Researcher: The target is general stress protein 14 from Bacillota: MNHLIIFAHPNQKSFGKGIVDTLVKASKEKRANVNVRDLYEIKFDSILKPDDFVAFQSGKIPEDIATEQEHIKWADIITFVYPVWWASFPAILKGYVDRVFSYGFAYEYVDGAPNGLLKGKKALLFSTTGTPNEIYSANGTHNSMKQTVDQGIFNFSGIEEVNHTFFGAVPYVTDEIREDYLKEVSKIVKEIL

The starting nanobody, numbered sequentially, is: EVQLVESGGGLVQAGGSLRLSCAASGFTVSVGIMYWYRQAPGKEREWVAAISNSGITTYADSVKGRFTISRDNSKNTVYLQMNSLKPEDTAVYYCNVEFVYGPGFHLSYWGQGTQVTVSS

The predicted pose of the binder on its target:
């Protein structure tokens, strides 16, 4: 099993980094191969630009995009770890999707209908919020994020199995509760591996 | 500069065959969706055939089983093999490429067309 982890948090001491460390440890215990792409660490260029379109038209894939696409091809499981900012991805992670999940790689159109190209892969999403889960569940924000992310990105790209775990109130809960969150991360990833 | 140049049209008797070519420059044919369209006098332009980036082909019902779209990446050229031609196939045939830069961002370019005339 090849496990690709895409991590998008600017702070190496964040709870999100704790999730990544837990994923790496649990994956290695299951004898999975693990690759972590820390988007802030590699300074991923997150703006889709006209030069990208020119390259694509010429049958070329910019080297940074091609590198990330090779990691995705290698992966059986793709995991995103990110804070929810403004009910969505951080900009760097959205830009990763914009540039890397390109036409002809992640999806195509056949007879006017979209066809996802990443079939057979599985996705895990671990998103963290300051807002408690009870609030986002009751007001429909969790459902909106599943529609725009789980369905709108992953299902659209052909990834049918998507498991999205929301960890709420992260800065306000006790250290004991954050430890319990990490135990849940380990349990989830070990079940899918 | 994106350019598409069609060739291979002409006059043919019903039941005959023609092969149209679409020579592309300024882009690689395999990175866009390539189409053939046709327009008969006094009618709207209609879709005929398509070949996707991955090589999946699709056809309008009126030409299924008679026409075949294909692509030669080494020559950067798309073809339309037209067999069992009927007078109803008489039209100007156009090559078209569609580039998709995102689910909501598409650009399209057209060739000048080549005339196909099928006599009874």
């Amino acid at each position: 099993m090849n496990h690709l982890i895409i991590f998008a948090h600017p702070n190496q001491k964040s709870f999100g980094k704790g999730i990544v460390d837990t994923l790496v440890k649990a994956s290695k215990e299951k004898r999975a191969n693990v690759n972590v792409r820390d988007l802030y660490e590699i300074k991923f260029d997150s703006i889709l630009k006209p030069d990208d379109f020119v390259a694509f038209q010429s049958g070329k894939i910019p080297e940074d995009i091609a590198t990330e696409q090779e990691h995705i091809k290698w992966a059986d499981i793709i995991t995103f770890v990110y804070p929810v900012w403004w009910a969505s991805f951080p900009a760097i992670l959205k830009g990763y999707v914009d540039r890397v999940f390109s036409y002809g790689f992640a999806y195509e159109y056949v007879d006017g209908a979209p066809n996802g190209l990443l079939k057979g892969k599985k996705a895990l999403l671990f998103s963290t919020t300051g807002t408690p889960n009870e609030i986002y569940s009751a007001n429909g924000t969790h459902n909106s994020m599943k529609q725009t992310v789980d369905q709108g990105i992953f299902n659209f790209s052909g990834i049918e199995e998507v498991n999205h775990t929301f960890f709420g109130a992260v800065p306000y809960v006790t250290d004991e509760i954050r430890e319990d969150y990490l135990k849940e991360v380990s349990k989830i990833v070990k079940e899918i591996l | 500069e994106v350019q598409l140049v069609e060739s291979g049209g002409g006059l043919v008797q019903a039941g005959g065959s023609l092969r149209l070519s679409c020579a592309a420059s300024g882009f690689t044919v395999s990175v866009g969706i390539m189409y053939w369209y046709r327009q008969a006098p006094g009618k709207e332009r209609e879709w005929v055939a398509a070949i996707s980036n991955s090589g999946i082909t699709t056809y309008a019902d009126s030409v299924k089983g008679r026409f075949t779209i294909s692509r030669d990446n080494s020559k950067n050229t798309v073809y339309l093999q037209m067999n069992s031609l009927k007078p109803e196939d008489t039209a100007v045939y156009y090559c078209n490429v569609e580039f998709v830069y995102g689910p909501g961002f598409h650009l399209s370019y057209w060739g000048q067309g080549t005339q196909v005339t099928v006599s009874s």

All structures and binding effects here are computed, not measured.

Which way does the binder mutant Ile33Asn/Thr58Asn shift affinity?

Modeller: Sharply downward, by prediction. Ile33 originally rests against target Tyr103, and Thr58 against target Asp111. The mutant has no reliable pose, so the cause is unclear.

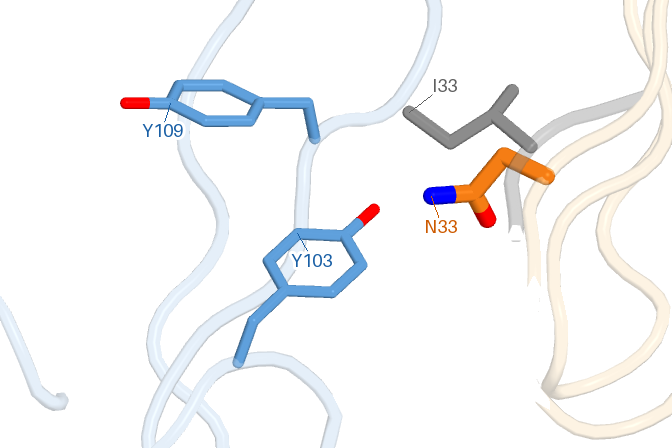
Ile33Asn is overlaid on the earlier pose, with the old side chain gray, the new one orange, and target Tyr103 and Tyr109 blue. Dashes in these pictures mark polar contacts in a single prediction; the text goes by what most predictions agree on, which may be fewer bonds.

Researcher: Is Ile33Val/Ser52Ala an improvement over the starting design?

Modeller: No, it is a large predicted step backward. Alanine cannot make Ser52's hydrogen bond to target Glu108, and valine offers target Tyr103 less surface. Either could matter, but the mutant cannot be placed with confidence.

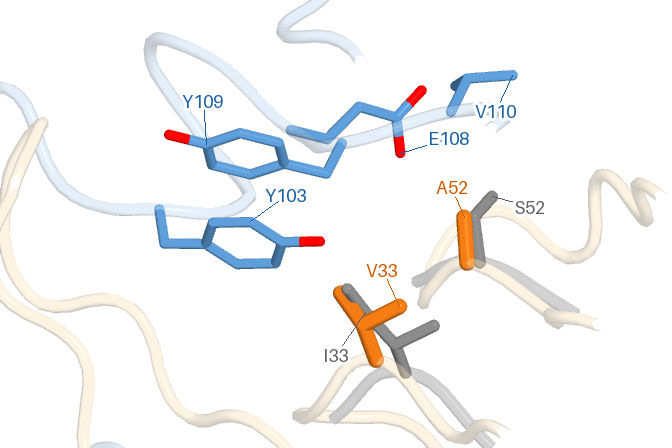
Ile33Val/Ser52Ala is shown with target Tyr103, Glu108, Tyr109 and Val110.

Researcher: Is Ser52Asn/Gly102Ile expected to enhance or reduce affinity?

Modeller: It is expected to enhance it, and both replacements carry forward. Asn52 keeps the hydrogen bond to target Glu108 and adds one to the backbone of target Tyr109. In CDR3, Gly102 only grazes target Tyr107, whereas isoleucine packs against target Leu48 and Asp98. Both the added bond and the added packing plausibly help.

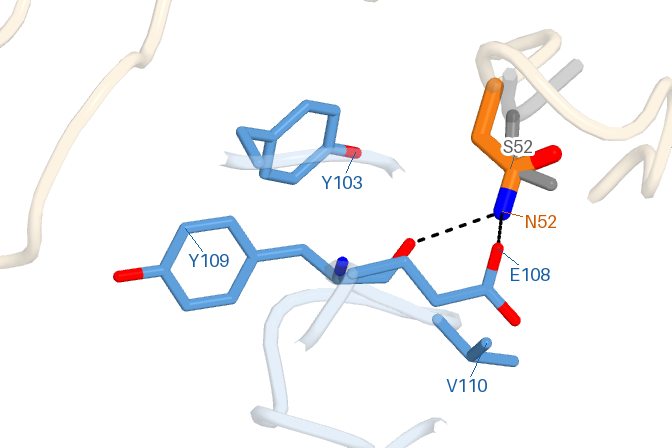
Ser52Asn is shown with target Tyr103, Glu108, Tyr109 and Val110.

Researcher: In which direction does Pro103Arg move affinity?

Modeller: Downward, in the prediction. Proline lies against target Tyr107 and Phe156. Arginine keeps the Phe156 contact and makes backbone-mediated hydrogen bonds with target Tyr107 and Gly152, but binder Tyr101 loses its packing against target Leu48 and Phe56. Proline's rigidity may hold CDR3 in shape.

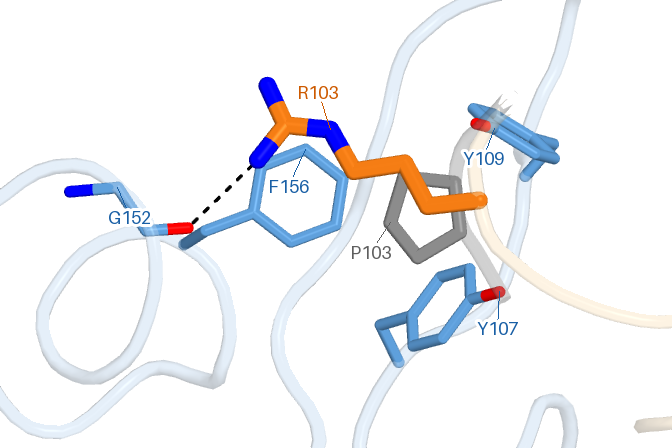
Pro103Arg is shown with target Tyr107, Gly152 and Phe156.

Researcher: Does Ser54Tyr/Leu107Ile improve on the best design so far?

Modeller: No, modelled binding weakens. Tyr54 retains serine's hydrogen bond to target Glu108, and Ile107 gains contact with target Phe53. However, binder Ile33 leaves target Tyr103 and Tyr109, and binder Asn52 loses its bond to the target backbone. Those losses may outweigh the gains.

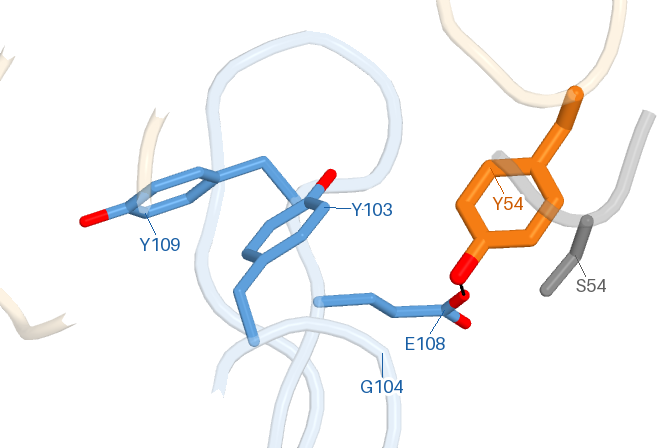
Ser54Tyr is shown with target Tyr103, Gly104, Glu108 and Tyr109.

Researcher: Should His106Ser enhance or reduce affinity?

Modeller: It is expected to enhance it, so it is kept. Histidine lies against target Tyr109, while serine makes no lasting contact. Binder Tyr101 gains a hydrogen bond to target Gln57 but loses contact with target Leu48 and Arg99. These contacts do not explain the improvement.

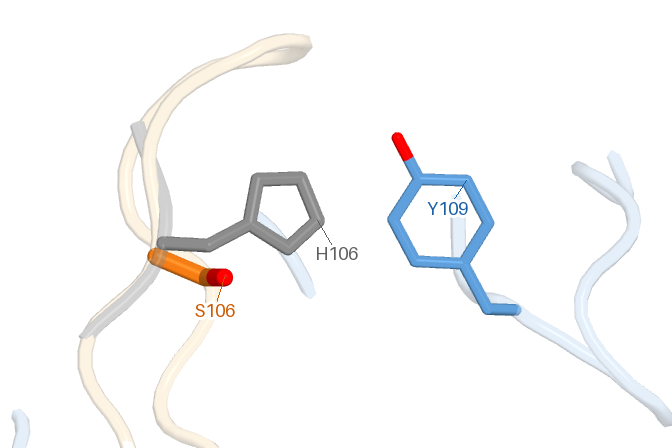
His106Ser is shown with target Tyr109.

Researcher: Where does Asn53Trp/Tyr101Gln take affinity?

Modeller: Steeply downward, by prediction, with no dependable pose. Asn53 hydrogen-bonds to target Tyr103, and Tyr101 packs against Phe53, Phe56 and Gln57 on a target helix. Crowding by tryptophan or loss of the tyrosine ring could be responsible.

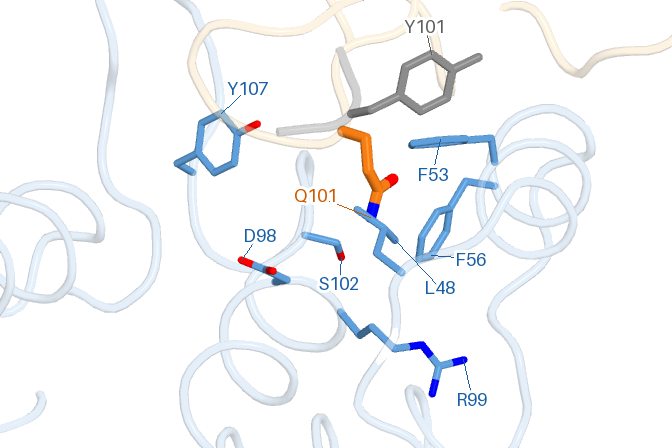
Tyr101Gln is shown with target residues including Leu48, Phe53 and Phe56.

Researcher: Is Ile56Thr/Val100Ile an improvement?

Modeller: No, it is a predicted step backward. Ile56 sits against target Val110, which the smaller, polar threonine hardly reaches. Ile100 meets the same target tyrosines as valine, while binder Ile33 loses target Tyr109. Reduced hydrophobic contact is a plausible cause.

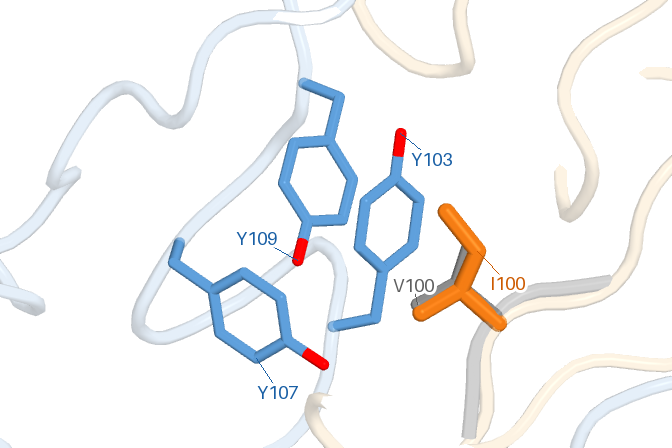
Val100Ile is shown with target Tyr103, Tyr107 and Tyr109.

Researcher: Is Phe27Tyr/Thr28Val expected to strengthen or weaken binding?

Modeller: It is expected to strengthen it greatly, and both CDR1 replacements carry forward. Position 27 still packs against target Gln57, and position 28 keeps its backbone hydrogen bond to that residue. Valine trades threonine's bond to the target Ser58 backbone for packing against Ser58 and Gly59. Binder Phe99 also gains target Phe53 and Phe56, and binder Tyr101 regains target Leu48, though some other contacts lapse. The binder may sit more snugly on the helix, but neither replacement can be credited alone.

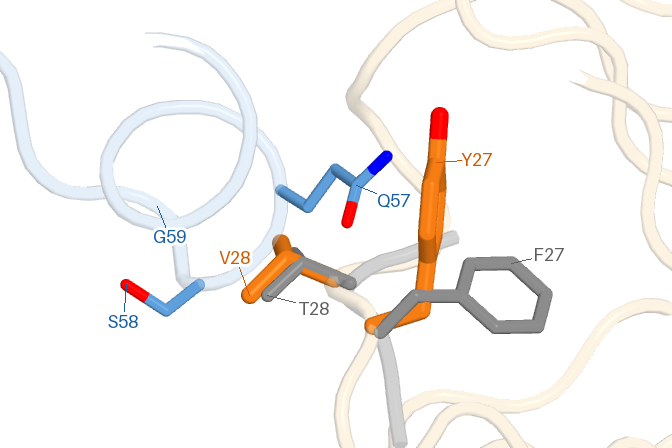
Phe27Tyr/Thr28Val is shown with target Gln57, Ser58 and Gly59.

Researcher: Which way does Ser54His shift affinity?

Modeller: Downward, as modelled. Histidine preserves the hydrogen bond to target Glu108, but binder Ile33 and Asn52 lose the same contacts as in the mutant carrying Ser54Tyr. This suggests that a ring at position 54 displaces its neighbours.

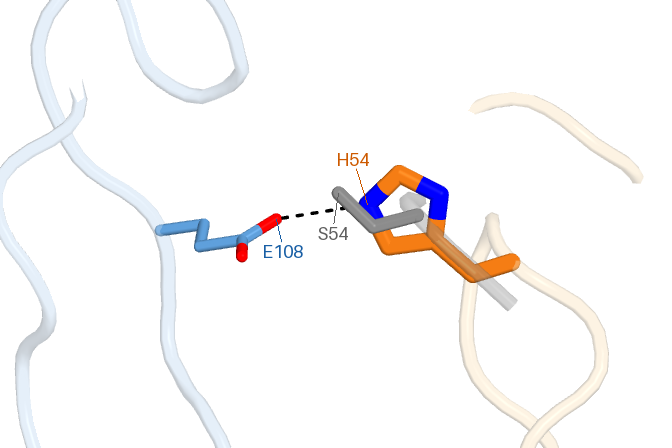
Ser54His is shown with target Glu108.

Researcher: Does Phe99Trp improve on the best design so far?

Modeller: No, predicted binding falls. Both rings contact target Phe53, Phe56 and Gln57, so the extra bulk finds no new partner. Binder Val31 gains packing against target Gln57 while binder Tyr109 loses it. Phenylalanine may simply fit better, though the contacts leave this open.

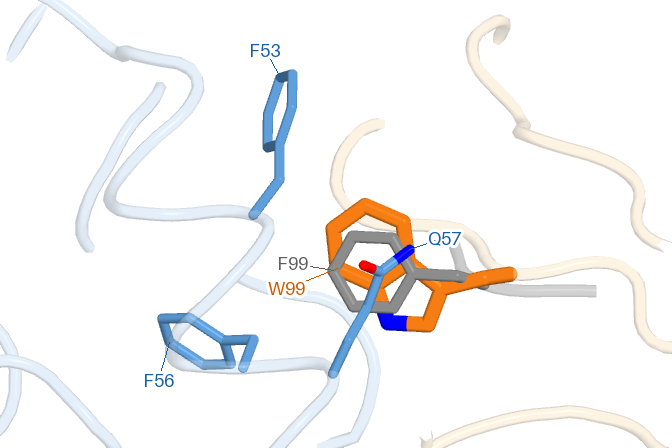
Phe99Trp is shown with target Phe53, Phe56 and Gln57.

Researcher: Is Gly32Tyr/Tyr101His likely to enhance or reduce affinity?

Modeller: It is expected to reduce it greatly. Tyr32 packs against target Phe56 and Tyr103, where glycine makes little contact. His101 keeps much of tyrosine's network but loses target Arg99, bonding to the target Asp98 backbone instead. Binder Ile102 also loses its backbone hydrogen bond to target Tyr107. Either replacement might unsettle CDR3.

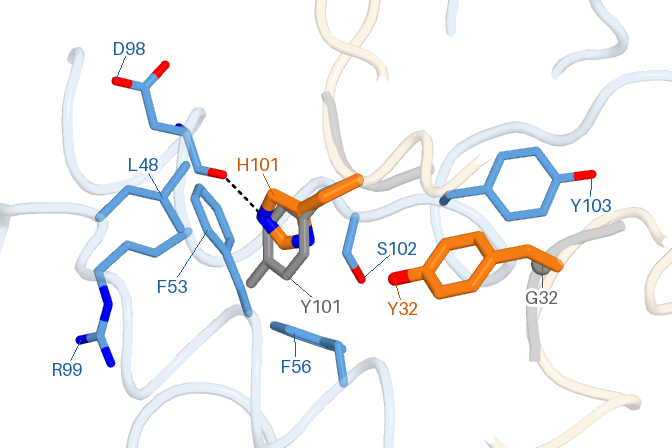
Gly32Tyr/Tyr101His is shown with target residues including Phe56, Asp98, Arg99 and Tyr103.

Researcher: How does Tyr101Asn alone shift affinity?

Modeller: Downward, by prediction. Asparagine keeps the backbone hydrogen bonds to target Tyr103 and Tyr107 and still touches target Phe53 and Phe56, but loses target Leu48, Arg99 and Ser102. Binder Ile102 again loses its backbone bond. Tyrosine's long aromatic side chain seems to span this site as a small amide cannot.

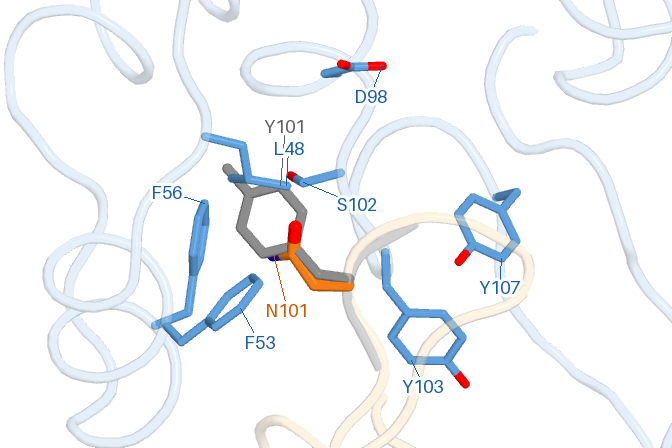
Tyr101Asn is shown with target residues including Leu48, Phe53, Phe56 and Ser102.

Researcher: Is Gly32Phe/Phe99Leu an improvement?

Modeller: No, it is a large predicted setback. Phe32 gains contact with target Gln57, but Leu99 keeps only that residue, giving up target Phe53 and Phe56. Binder Tyr109 also loses its hold on target Gln57. Lost aromatic packing and added bulk at position 32 are both possible causes.

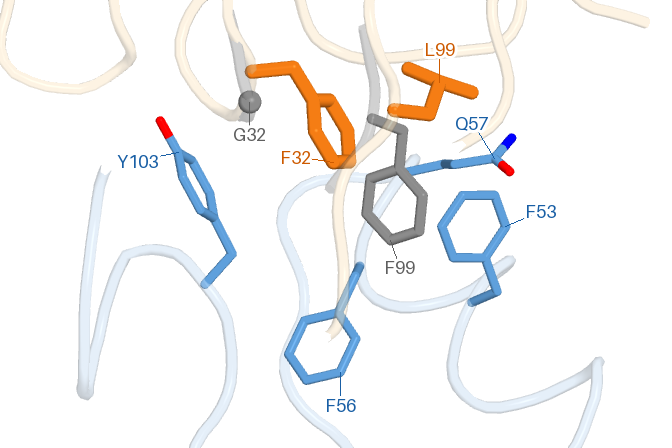
Gly32Phe/Phe99Leu is shown with target Phe53, Phe56, Gln57 and Tyr103.

Researcher: Should Val100Tyr/Gly104Ile enhance or reduce affinity?

Modeller: It is expected to reduce it. Tyr100 contacts target Tyr103 and Tyr109 as valine does, and Ile104 makes a backbone hydrogen bond to target Tyr109, which glycine only brushes. The contacts offer no clear reason for the decline.

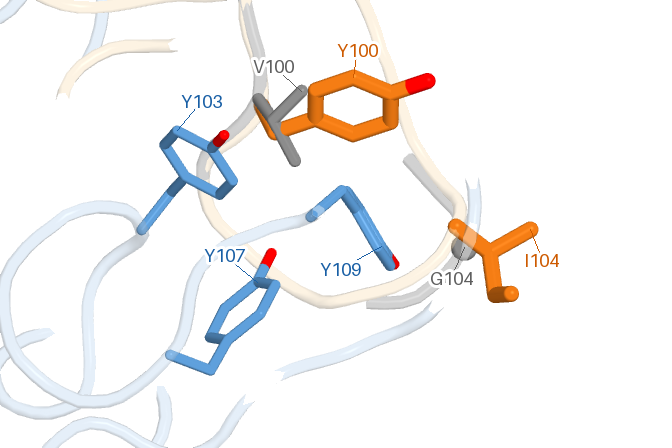
Val100Tyr/Gly104Ile is shown with target Tyr103, Tyr107 and Tyr109.

Researcher: Which design comes out best overall?

Modeller: The one carrying Phe27Tyr/Thr28Val/Ser52Asn/Gly102Ile/His106Ser. It is predicted to bind far better than the start, with a confidently modelled interface.

Its sequence is: EVQLVESGGGLVQAGGSLRLSCAASGYVVSVGIMYWYRQAPGKEREWVAAINNSGITTYADSVKGRFTISRDNSKNTVYLQMNSLKPEDTAVYYCNVEFVYIPGFSLSYWGQGTQVTVSS

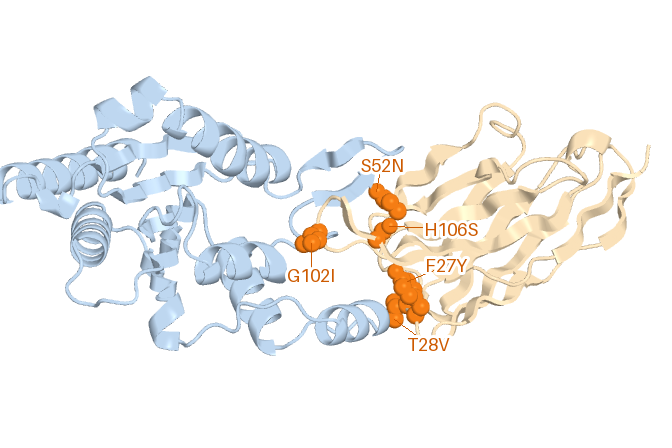
The final complex shows the target in pale blue and the binder in pale orange, with side chains that differ from the start as orange spheres.

Researcher: What does this target want from a binder?

Modeller: The predictions favor aromatic CDR3 residues against target Phe53 and Phe56: phenylalanine at binder position 99 and tyrosine at 101, which also reaches target Leu48. Beside them they favor Pro103 against target Tyr107 and Phe156, and serine over histidine at 106. In CDR2, they favor the small, polar Ser54 opposite target Glu108.

Paired replacements give less certain support to the binder's aliphatic Val28, Ile33, Ile56, Val100 and Ile102 for packing, its Tyr27 against target Gln57, and its Asn52 and Asn53 for hydrogen bonds.

The predictions argue against rings at binder position 54, resizing Phe99, shortening Tyr101 and, more tentatively, putting bulky residues in place of Gly32 or Gly104. A new contact is worth weighing against those lost elsewhere on the binder.